The only tryptophan in this target lies on a β-strand, offering a broad aromatic surface to a partner. A phenylalanine on the same stretch of chain adds more greasy surface, while a nearby helix is lined with acidic side chains and one useful lysine. A binder here must satisfy both characters at once. The target is the universal stress protein UspA, a bacterial protein that accumulates under many kinds of stress. Every structure and every binding outcome described here is computed, not measured.

The target sequence: MTGIIVVGVDGSETALKAAHTARDLAASLGATLHVVSAFDSDRTEVFGSGSDKWIVSDAGDAEKVARSVADSLRTPALHVTYAAARGKPAEALIDEAARSGAQLIVVGNRRMHGLGRVLGSVANSVAHNAPCDVYIAKTDASA

The starting binder, a 91-residue minibinder: DDDEDDESSDRRRRWLLKLMLEPFLEWAEKNNDKEIFEFISHLLEQLEKKENVSVIIEQLLPLIKKYPDLREFFDKQKKNGGLFFLQRVKQ

Modelled complex:
């Protein structure tokens, strides 16, 4: 029986490491990996002038991040999907997991300066509010 | 210096810009173009220091226009389905 594992990505190394952990879990369980990038603003910027104008938007950026990570993780044996999702990061992940019926959300712990490690705000909120199991991947190792 | 202190939209744009610039750096190295290599390296350093992404993009666009070989490489990456976040509004 296959299921869905959701992982969030945001262009950080910690999220990318969590995505690799999620990939490995999905492969081991025969599940589909669903890569989500959240965006909670509608910022759009135009660069250049005249006939050479370029548009950059938060929604477009989020989709490209999710697609890029999904493409890098996909293999013939592993089904990977992706989405950009509107909302704050934790809310978007929780909503995507509920909508898709995911069996697991994978989040990374976030490194903090100082003596110890503290669970990041996204991981903390997901762990408390998720509609499914949550796997907190250790993402603060170098490499 | 936590990801929580960084605006997520800027983080995404920095990451995408880095993904776009790294192939250009490799291209410059293979072509022994030290001027382009050093300029792209400088932009990557600005990204590492989390300098304003809009300022970095504004530095990149004149460079692409100035160097025809770089412009051609940029266009080939877009045509081959490369992951570019810069989308020309209109041709």
């Amino acid at each position: 029986m296959t299921g869905i594992i959701v992982v969030g990505v945001d262009g950080s190394e910690t999220a990318l490491k969590a995505a690799h952990t999620a990939r490995d879990l999905a492969a081991s369980l025969g599940a589909t990996l669903h890569v989500v990038s959240a965006f909670d603003s509608d910022r759009t910027e135009v660069f250049g002038s005249g006939s050479d104008k370029w548009i950059v938007s938060d929604a477009g950026d989020a989709e490209k991040v999710a697609r890029s990570v999904a493409d890098s993780l996909r293999t013939p044996a592993l089904h990977v999907t992706y989405a950009a999702a509107r909302g704050k990061p934790a809310e978007a992940l929780i909503d995507e997991a509920a909508r898709s019926g995911a069996q697991l959300i994978v989040v990374g712990n976030r490194r903090m300066h100082g003596l110890g490690r503290v669970l990041g705000s996204v991981a903390n909120s997901v762990a408390h509010n998720a509609p499914c199991d949550v796997y907190i991947a250790k993402t603060d190792a170098s490499a | 210096d936590d990801d929580e202190d960084d605006e997520s939209s800027d983080r995404r744009r920095r990451w995408l810009l880095k993904l776009m610039l790294e192939p250009f750096l490799e291209w410059a190295e293979k072509n022994n173009d030290k001027e382009i290599f050093e300029f792209i390296s400088h932009l990557l350093e600005q990204l590492e220091k989390k300098e304003n992404v809009s300022v970095i993009i504004e530095q990149l666009l004149p460079l692409i226009k100035k160097y025809p070989d770089l412009r051609e490489f940029f266009d080939k990456q877009k045509k081959n389905g490369g992951l570019f976040f810069l989308q020309r509004v209109k041709q």

The tryptophan is the target's Trp54, and the phenylalanine is Phe47. In the starting model, Leu61 on the binder's third helix packs against both, and Leu86 in its C-terminal loop also covers Trp54. The binder's first helix runs along the target's acidic residues, Asp58 and Asp61 among them, and the C-terminal loop pairs with the target strand through backbone hydrogen bonds. This binder is the first running best.

The first candidate carries Gln87→Glu and Arg88→Pro, neighbors in the C-terminal loop. Gln87 shares a backbone-backbone hydrogen bond with the target's Ile55; Arg88 forms a salt bridge with Asp52 and packs on Trp54. Upon these substitutions, the complex with the target is predicted to form about as readily, and the running best stays. Glu87 keeps only slight contact with Lys53 and Ile55, and Pro88 has no lasting contact. The contacts alone would suggest a loss, so they do not explain the tie.

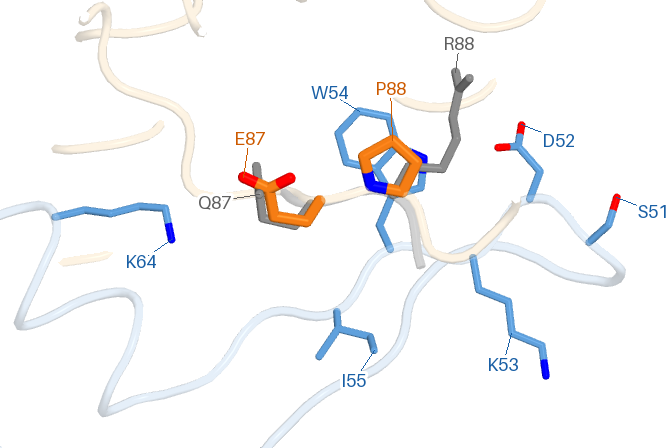
Gln87→Glu and Arg88→Pro, with old side chains gray, new ones orange, and target residues Ser51, Asp52, Lys53, Trp54, Ile55 and Lys64 blue. These views use one predicted model apiece and draw its polar contacts as dashes; the description keeps to bonds found in a majority of the models.

The next candidate combines Ile57→Val on the third helix with Phe84→Lys in the C-terminal loop. Ile57 packs on the target's Phe47; Phe84 lies only near Lys64. Should the binder carry both, its affinity for the target is predicted to fall, so neither is kept. The binder shifts on the target: Val57 reaches Phe47 and Trp54, but Leu61 loses Trp54 and Glu58 loses Phe47. Lys84 finds no stable partner, plausibly because the nearby target lysine is also positive. The two effects cannot be separated.

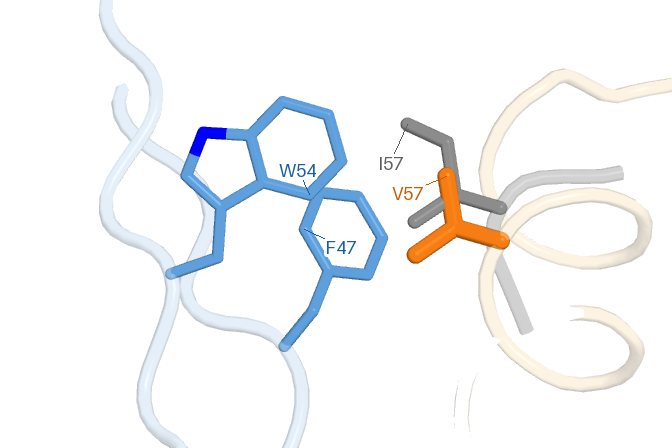
Ile57→Val beside the target's Phe47 and Trp54.

Arg13→Tyr changes the middle of the first helix. Arg13 forms salt bridges with the target's Glu45, Asp58 and Asp61 and hydrogen-bonds to the backbone of Val56, though it also sits near the like-charged Arg43. The binder with Arg13→Tyr is predicted to underperform the running best by a wide margin, and Arg13 is retained. The model settles on no reliable placement, so the new contacts cannot be read. A likely reason is that tyrosine brings no positive charge to answer three acids.

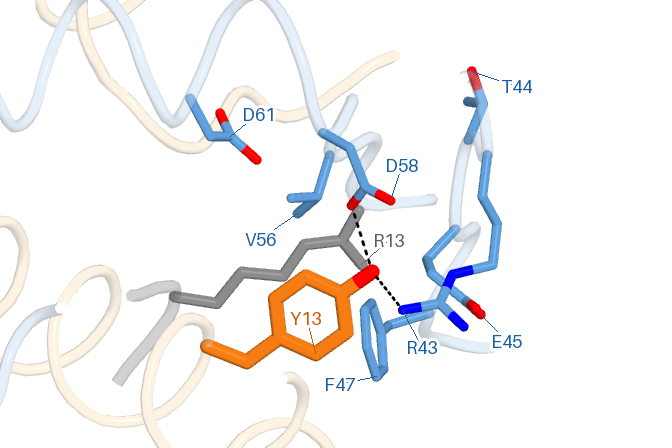
Arg13→Tyr among the target's Arg43, Thr44, Glu45, Phe47, Val56, Asp58 and Asp61.

Another candidate pairs Leu16→Ile on the first helix with Leu83→Gln in the C-terminal loop. Leu16 packs on the target's Asp61, Lys64 and Val65, and Leu83 on Lys64 and Ser68. In this double variant, recognition of the target is predicted to be poorer than in the running best, which stands. Ile16 keeps all its neighbors, whereas Gln83 retains only a faint contact with Ser68. The lost packing at 83 may contribute, but neither substitution is isolated.

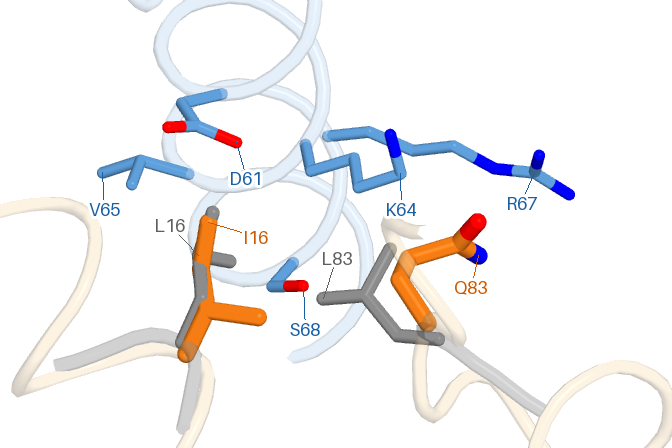
Leu16→Ile and Leu83→Gln near the target's Asp61, Lys64, Val65, Arg67 and Ser68.

Gln87→Glu now appears alone, replacing the neutral side chain whose backbone pairs with the target's Ile55. Upon this substitution, the complex is predicted to form about as readily as before, and the running best is unchanged. Glu87 keeps the backbone hydrogen bond and adds a salt bridge with the target's Lys64. The charges match well, yet that contact brings no visible gain in this setting.

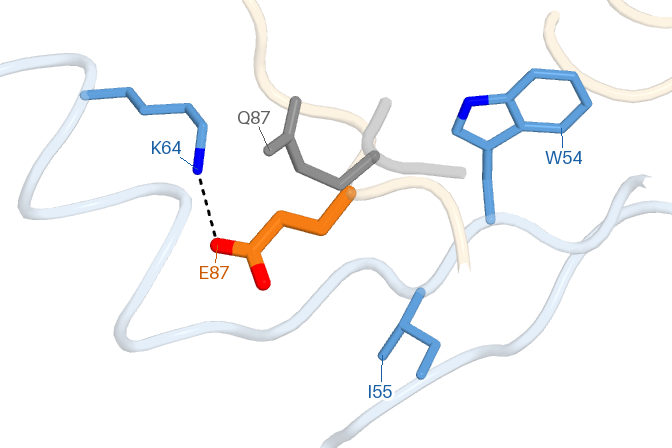
Gln87→Glu near the target's Trp54, Ile55 and Lys64.

Arg13→Phe comes together with Phe85→Leu. Arg13 has the acidic partners already described; Phe85, in the C-terminal loop, packs on the target's Val56 and Lys64. Should the binder carry this pair, its affinity is predicted to fall greatly, and both original residues remain. No dependable pose emerges from which to read contacts. Loss of the arginine's charge is a likely contributor, though the smaller side chain at 85 may also matter.

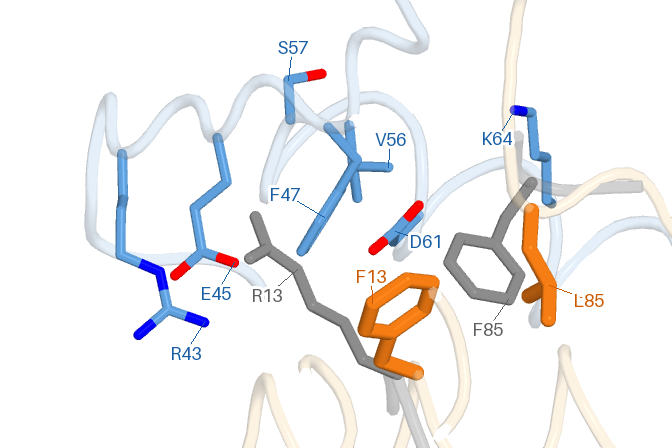
Arg13→Phe and Phe85→Leu around the target's Arg43, Glu45, Phe47, Val56, Ser57, Asp61 and Lys64.

Arg13→Ile is joined by Leu19→Lys, further along the first helix. Arg13 again starts with its three salt bridges, while Leu19 only grazes the target's Ser68. The binder with both substitutions is predicted to underperform the running best by a large margin; neither is adopted. Its placement is too uncertain to assign contacts. As with tyrosine and phenylalanine, isoleucine cannot supply the missing positive charge, but Leu19→Lys clouds the attribution.

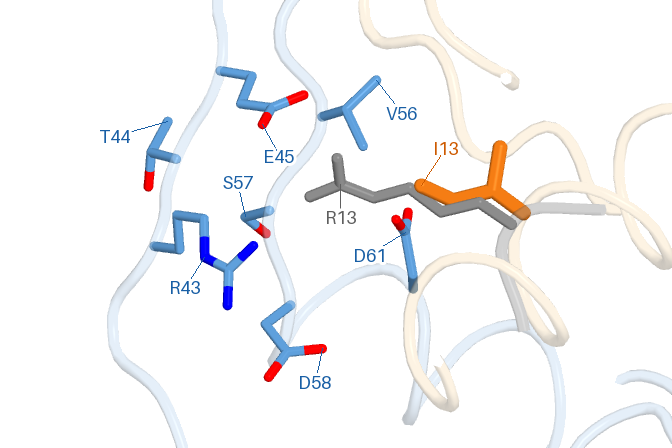
Arg13→Ile near the target's Arg43, Thr44, Glu45, Val56, Ser57, Asp58 and Asp61.

Glu4→Leu, near the start of the first helix, is combined with Ile57→Val. Glu4 lies close to the target's Arg110 without a firm contact, and Ile57 packs on Phe47. In this variant, recognition of the target is predicted to be poorer than in the running best, which is kept. Leu4 has no lasting contact, Val57 still touches Phe47, and Arg13 loses its packing on Asp61. Leucine also removes a negative charge near a target arginine, a possible but unisolated cost.

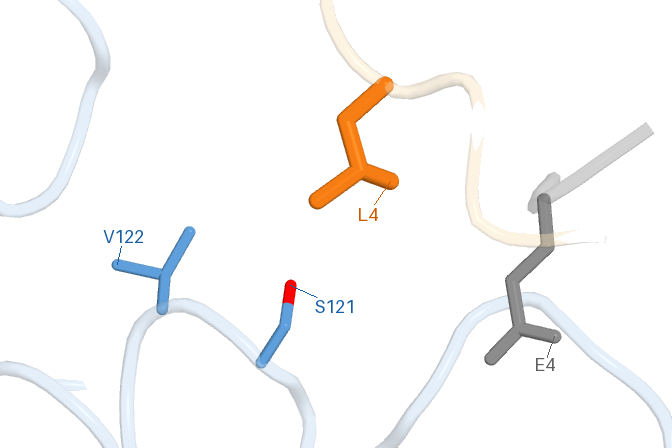
Glu4→Leu, with the old binder laid onto the new pose and the target's Ser121 and Val122 shown.

Trp15→Phe on the first helix accompanies Lys78→Glu on the fourth. Trp15 packs on the target's Gly11, Val65, Ser68 and Val69; Lys78 barely reaches Trp54. Upon these substitutions, the complex is predicted to form more readily, and both are carried forward. Phe15 keeps Gly11, Val65 and Val69, exchanging Ser68 for Leu16, while Glu78 hydrogen-bonds to Trp54. The smaller aromatic may fit while staying greasy, but the gain belongs to the pair.

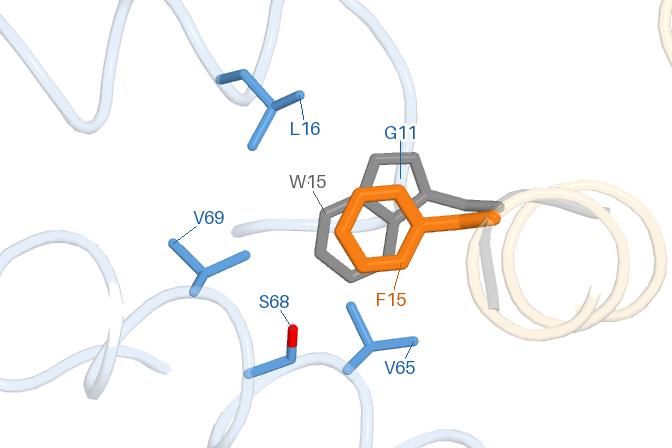
Trp15→Phe against the target's Gly11, Leu16, Val65, Ser68 and Val69.

Gln87→Glu returns on this new background. Gln87 now packs on the target's Ile55 as well as sharing its backbone hydrogen bond. Should the binder carry this substitution, its affinity for the target is predicted to rise, and Glu87 joins the running best. The backbone bond remains, and a salt bridge with Lys64 appears. Opposite charges make that contact favorable, but the same contact accompanied a tie earlier, so it does not explain why the background matters.

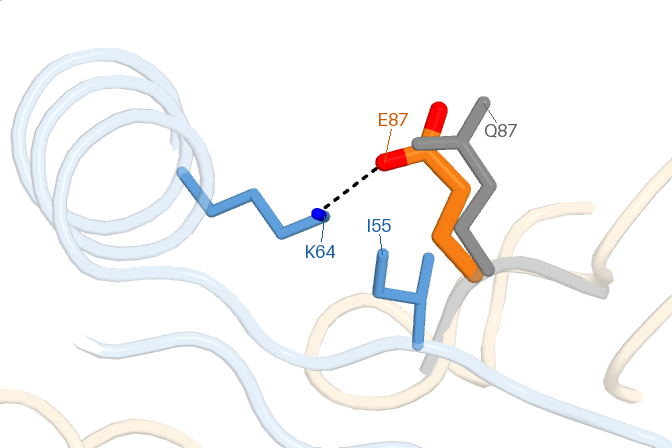
Gln87→Glu beside the target's Ile55 and Lys64.

Asp2→Glu lies at the beginning of the first helix, where Asp2 has no stable target contact. The binder with this substitution is predicted to match the running best, which is left as it was. Glu2 also makes no lasting contact. The longer side chain keeps the same charge, consistent with little change.

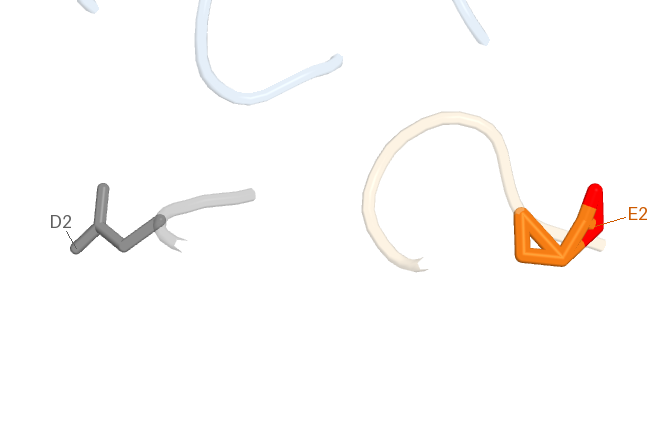
Asp2→Glu, with the old binder laid onto the new pose and no target residue close enough to draw.

Glu4→Arg and Phe15→Ser both alter the first helix. In the current running best, Glu4 forms a salt bridge with the target's Arg110, and Phe15 packs on Gly11 and Val65. In this double variant, recognition is predicted to be poorer, so both originals stay. Arg4 has no lasting contact, and Ser15 retains only Gly11. Lost charge pairing and lost greasy surface are both plausible causes; the pair does not apportion them.

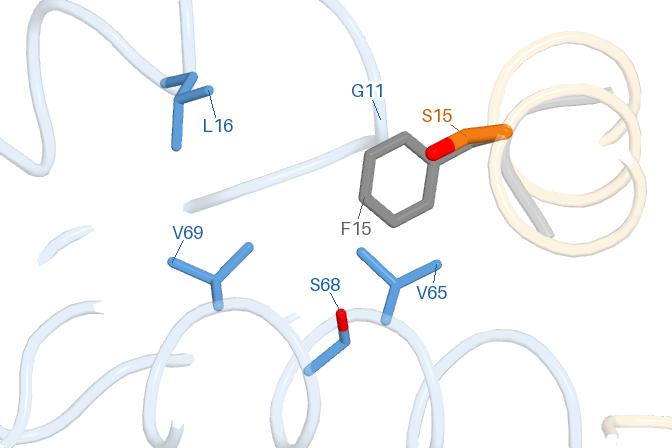
Phe15→Ser near the target's Gly11, Leu16, Val65, Ser68 and Val69.

Phe15→Tyr is tried with Leu86→Tyr in the C-terminal loop. Phe15 packs on the target's Gly11 and Val65, and Leu86 on Trp54. Upon these substitutions, the complex is predicted to form less readily, and the running best holds. Tyr15 adds contact with Leu16 and a hydrogen bond to Ser68, while Tyr86 still packs on Trp54. However, Glu78 loses its hydrogen bond to Trp54 and Val89 its packing there. Those losses may outweigh the gains, but the responsible substitution is unclear.

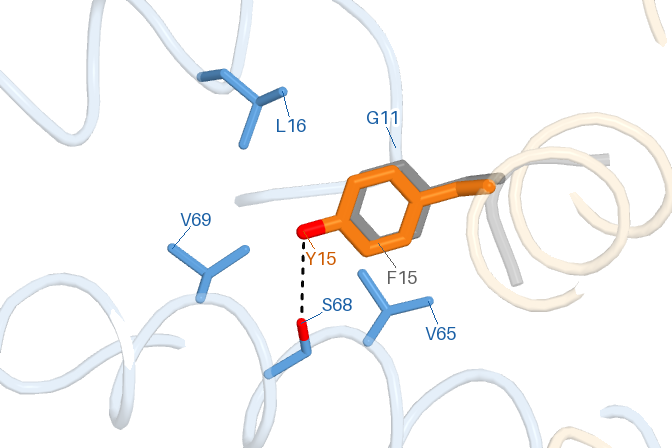
Phe15→Tyr near the target's Gly11, Leu16, Val65, Ser68 and Val69.

Asp5→Glu and Ser8→Arg sit on the first helix, where neither original residue has a lasting target contact. Should the binder carry both, its affinity for the target is predicted to rise, and both enter the running best. Glu5 packs on the target's Phe39, Asp40 and Ser41 and hydrogen-bonds to the backbone of Asp40; Arg8 packs on Pro89. Glu4 gives up its salt bridge with Arg110. The longer side chains probably help by reaching more of the target, though their shares are unknown.

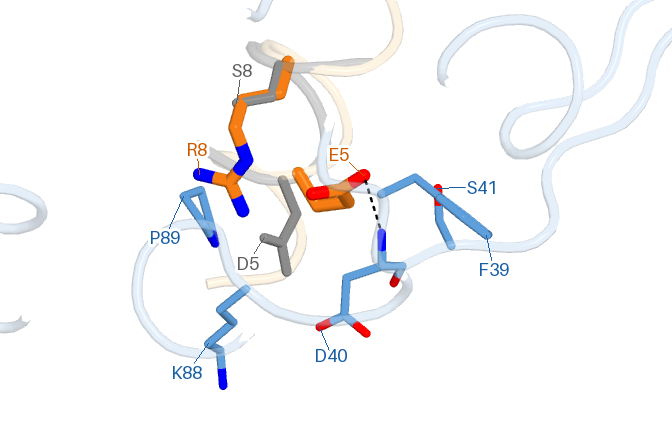
Asp5→Glu and Ser8→Arg near the target's Phe39, Asp40, Ser41, Lys88 and Pro89.

Ser9→Arg changes a first-helix residue that hydrogen-bonds to the target's Arg43 and Asp58. The binder with this substitution is predicted to match the running best, which does not change. Arg9 gains a salt bridge with Asp58 and a hydrogen bond to Ser41, but its positive charge sits near Arg43, and the binder's Asp10 loses its own salt bridge there. Attraction to one target residue and repulsion from another may roughly cancel.

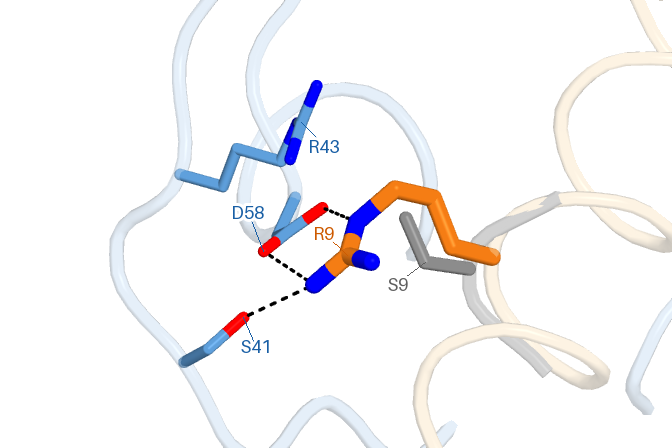
Ser9→Arg among the target's Ser41, Arg43 and Asp58.

Asp2→Glu is now paired with Lys65→Asn at the end of the third helix. Asp2 has no lasting contact, and Lys65 only brushes the target's Ser49. In this variant, recognition of the target is predicted to be equal to that of the running best, which remains. Glu2 stays unengaged, and Asn65 makes only a slight approach to Asp52. Such marginal contacts fit the small effect.

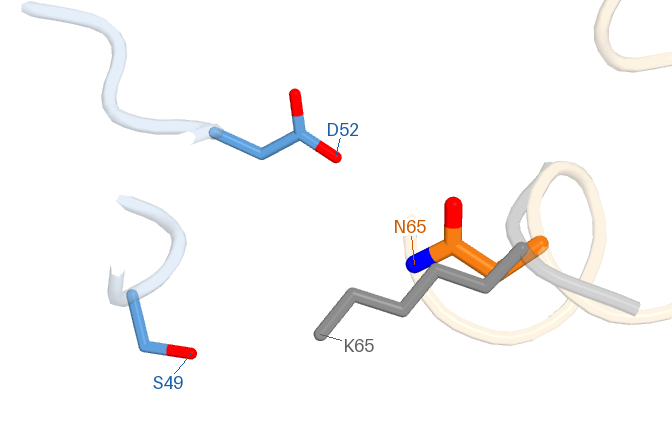
Lys65→Asn near the target's Ser49 and Asp52.

Asp2→Glu also joins Ser9→Arg. Asp2 is unengaged; Ser9 holds its hydrogen bonds to the target's Arg43 and Asp58. Upon these substitutions, the complex is predicted to form about as readily, and neither is carried forward. Glu2 remains without a partner. Arg9 again pairs with Asp58 and touches Ser41 while crowding Arg43, so the same charge trade-off is a reasonable reading.

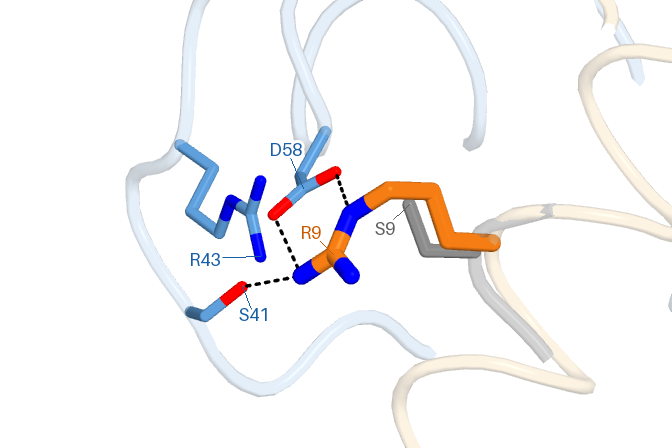
Ser9→Arg in the double variant, near the target's Ser41, Arg43 and Asp58.

Arg12→Ile concerns a central first-helix residue. Arg12 forms a salt bridge with the target's Asp58, hydrogen-bonds to the backbone of Ala38, and packs on Phe39, Asp61, Ala62 and Val65. Should the binder carry this substitution, its affinity is predicted to fall, and Arg12 stays. Ile12 packs on Asp10, Asp61 and Val65 but has neither the salt bridge nor the hydrogen bond. Isoleucine can offer greasy contact, but not the charge that suits Asp58.

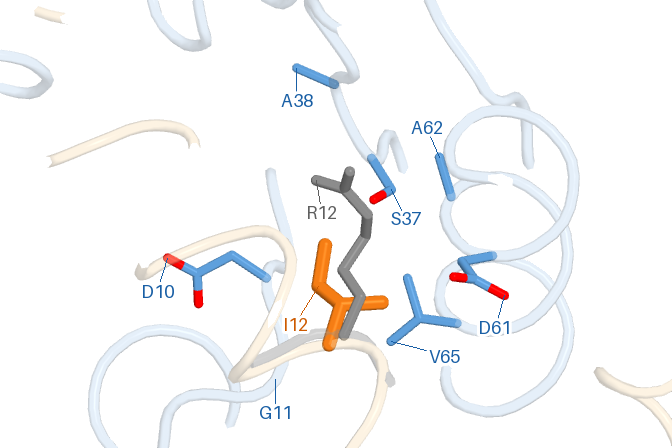
Arg12→Ile near the target's Asp10, Gly11, Ser37, Ala38, Asp61, Ala62 and Val65.

The overall best is therefore the binder carrying Asp5→Glu, Ser8→Arg, Trp15→Phe, Lys78→Glu and Gln87→Glu, predicted to bind far better than the starting design.

The final binder sequence: DDDEEDERSDRRRRFLLKLMLEPFLEWAEKNNDKEIFEFISHLLEQLEKKENVSVIIEQLLPLIKKYPDLREFFDKQEKNGGLFFLERVKQ

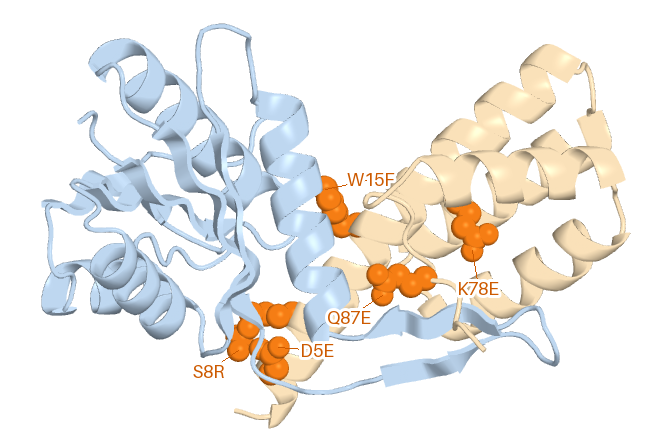
The whole final complex, with the target pale blue, the binder pale orange, and side chains that differ from the start shown as orange spheres.

For this target, the predictions favor a binder whose first helix meets acid with base. Arg13 is the clearest requirement: it faces Glu45, Asp58 and Asp61, and tyrosine alone is sharply worse, while phenylalanine and isoleucine fare as badly in combinations. Arg12 should also stay, since isoleucine keeps some packing but loses the polar contacts. Lysine remains untested at both positions.

Position 15 appears to want a greasy aromatic, with phenylalanine the best supported, although every change there came with another. Leucines at 16 and 83 and isoleucine at 57 are sensible to keep for packing, with the same caution. Leu61 and Leu86 cover Trp54 in the final model; Leu86→Tyr appears only in a weaker pair, and Leu61 is untested.

At the edges, Glu87 suits Lys64, but its predicted benefit depends on the background. Glu5 and Arg8 are favored as a pair, as are Phe15 and Glu78. Position 9 accepts serine or arginine about equally, and position 2 tolerates aspartate or glutamate. What the predictions advise against most strongly is replacing Arg13 with an uncharged side chain; they also caution against giving up Arg12's charge or trimming the greasy contacts without a replacement.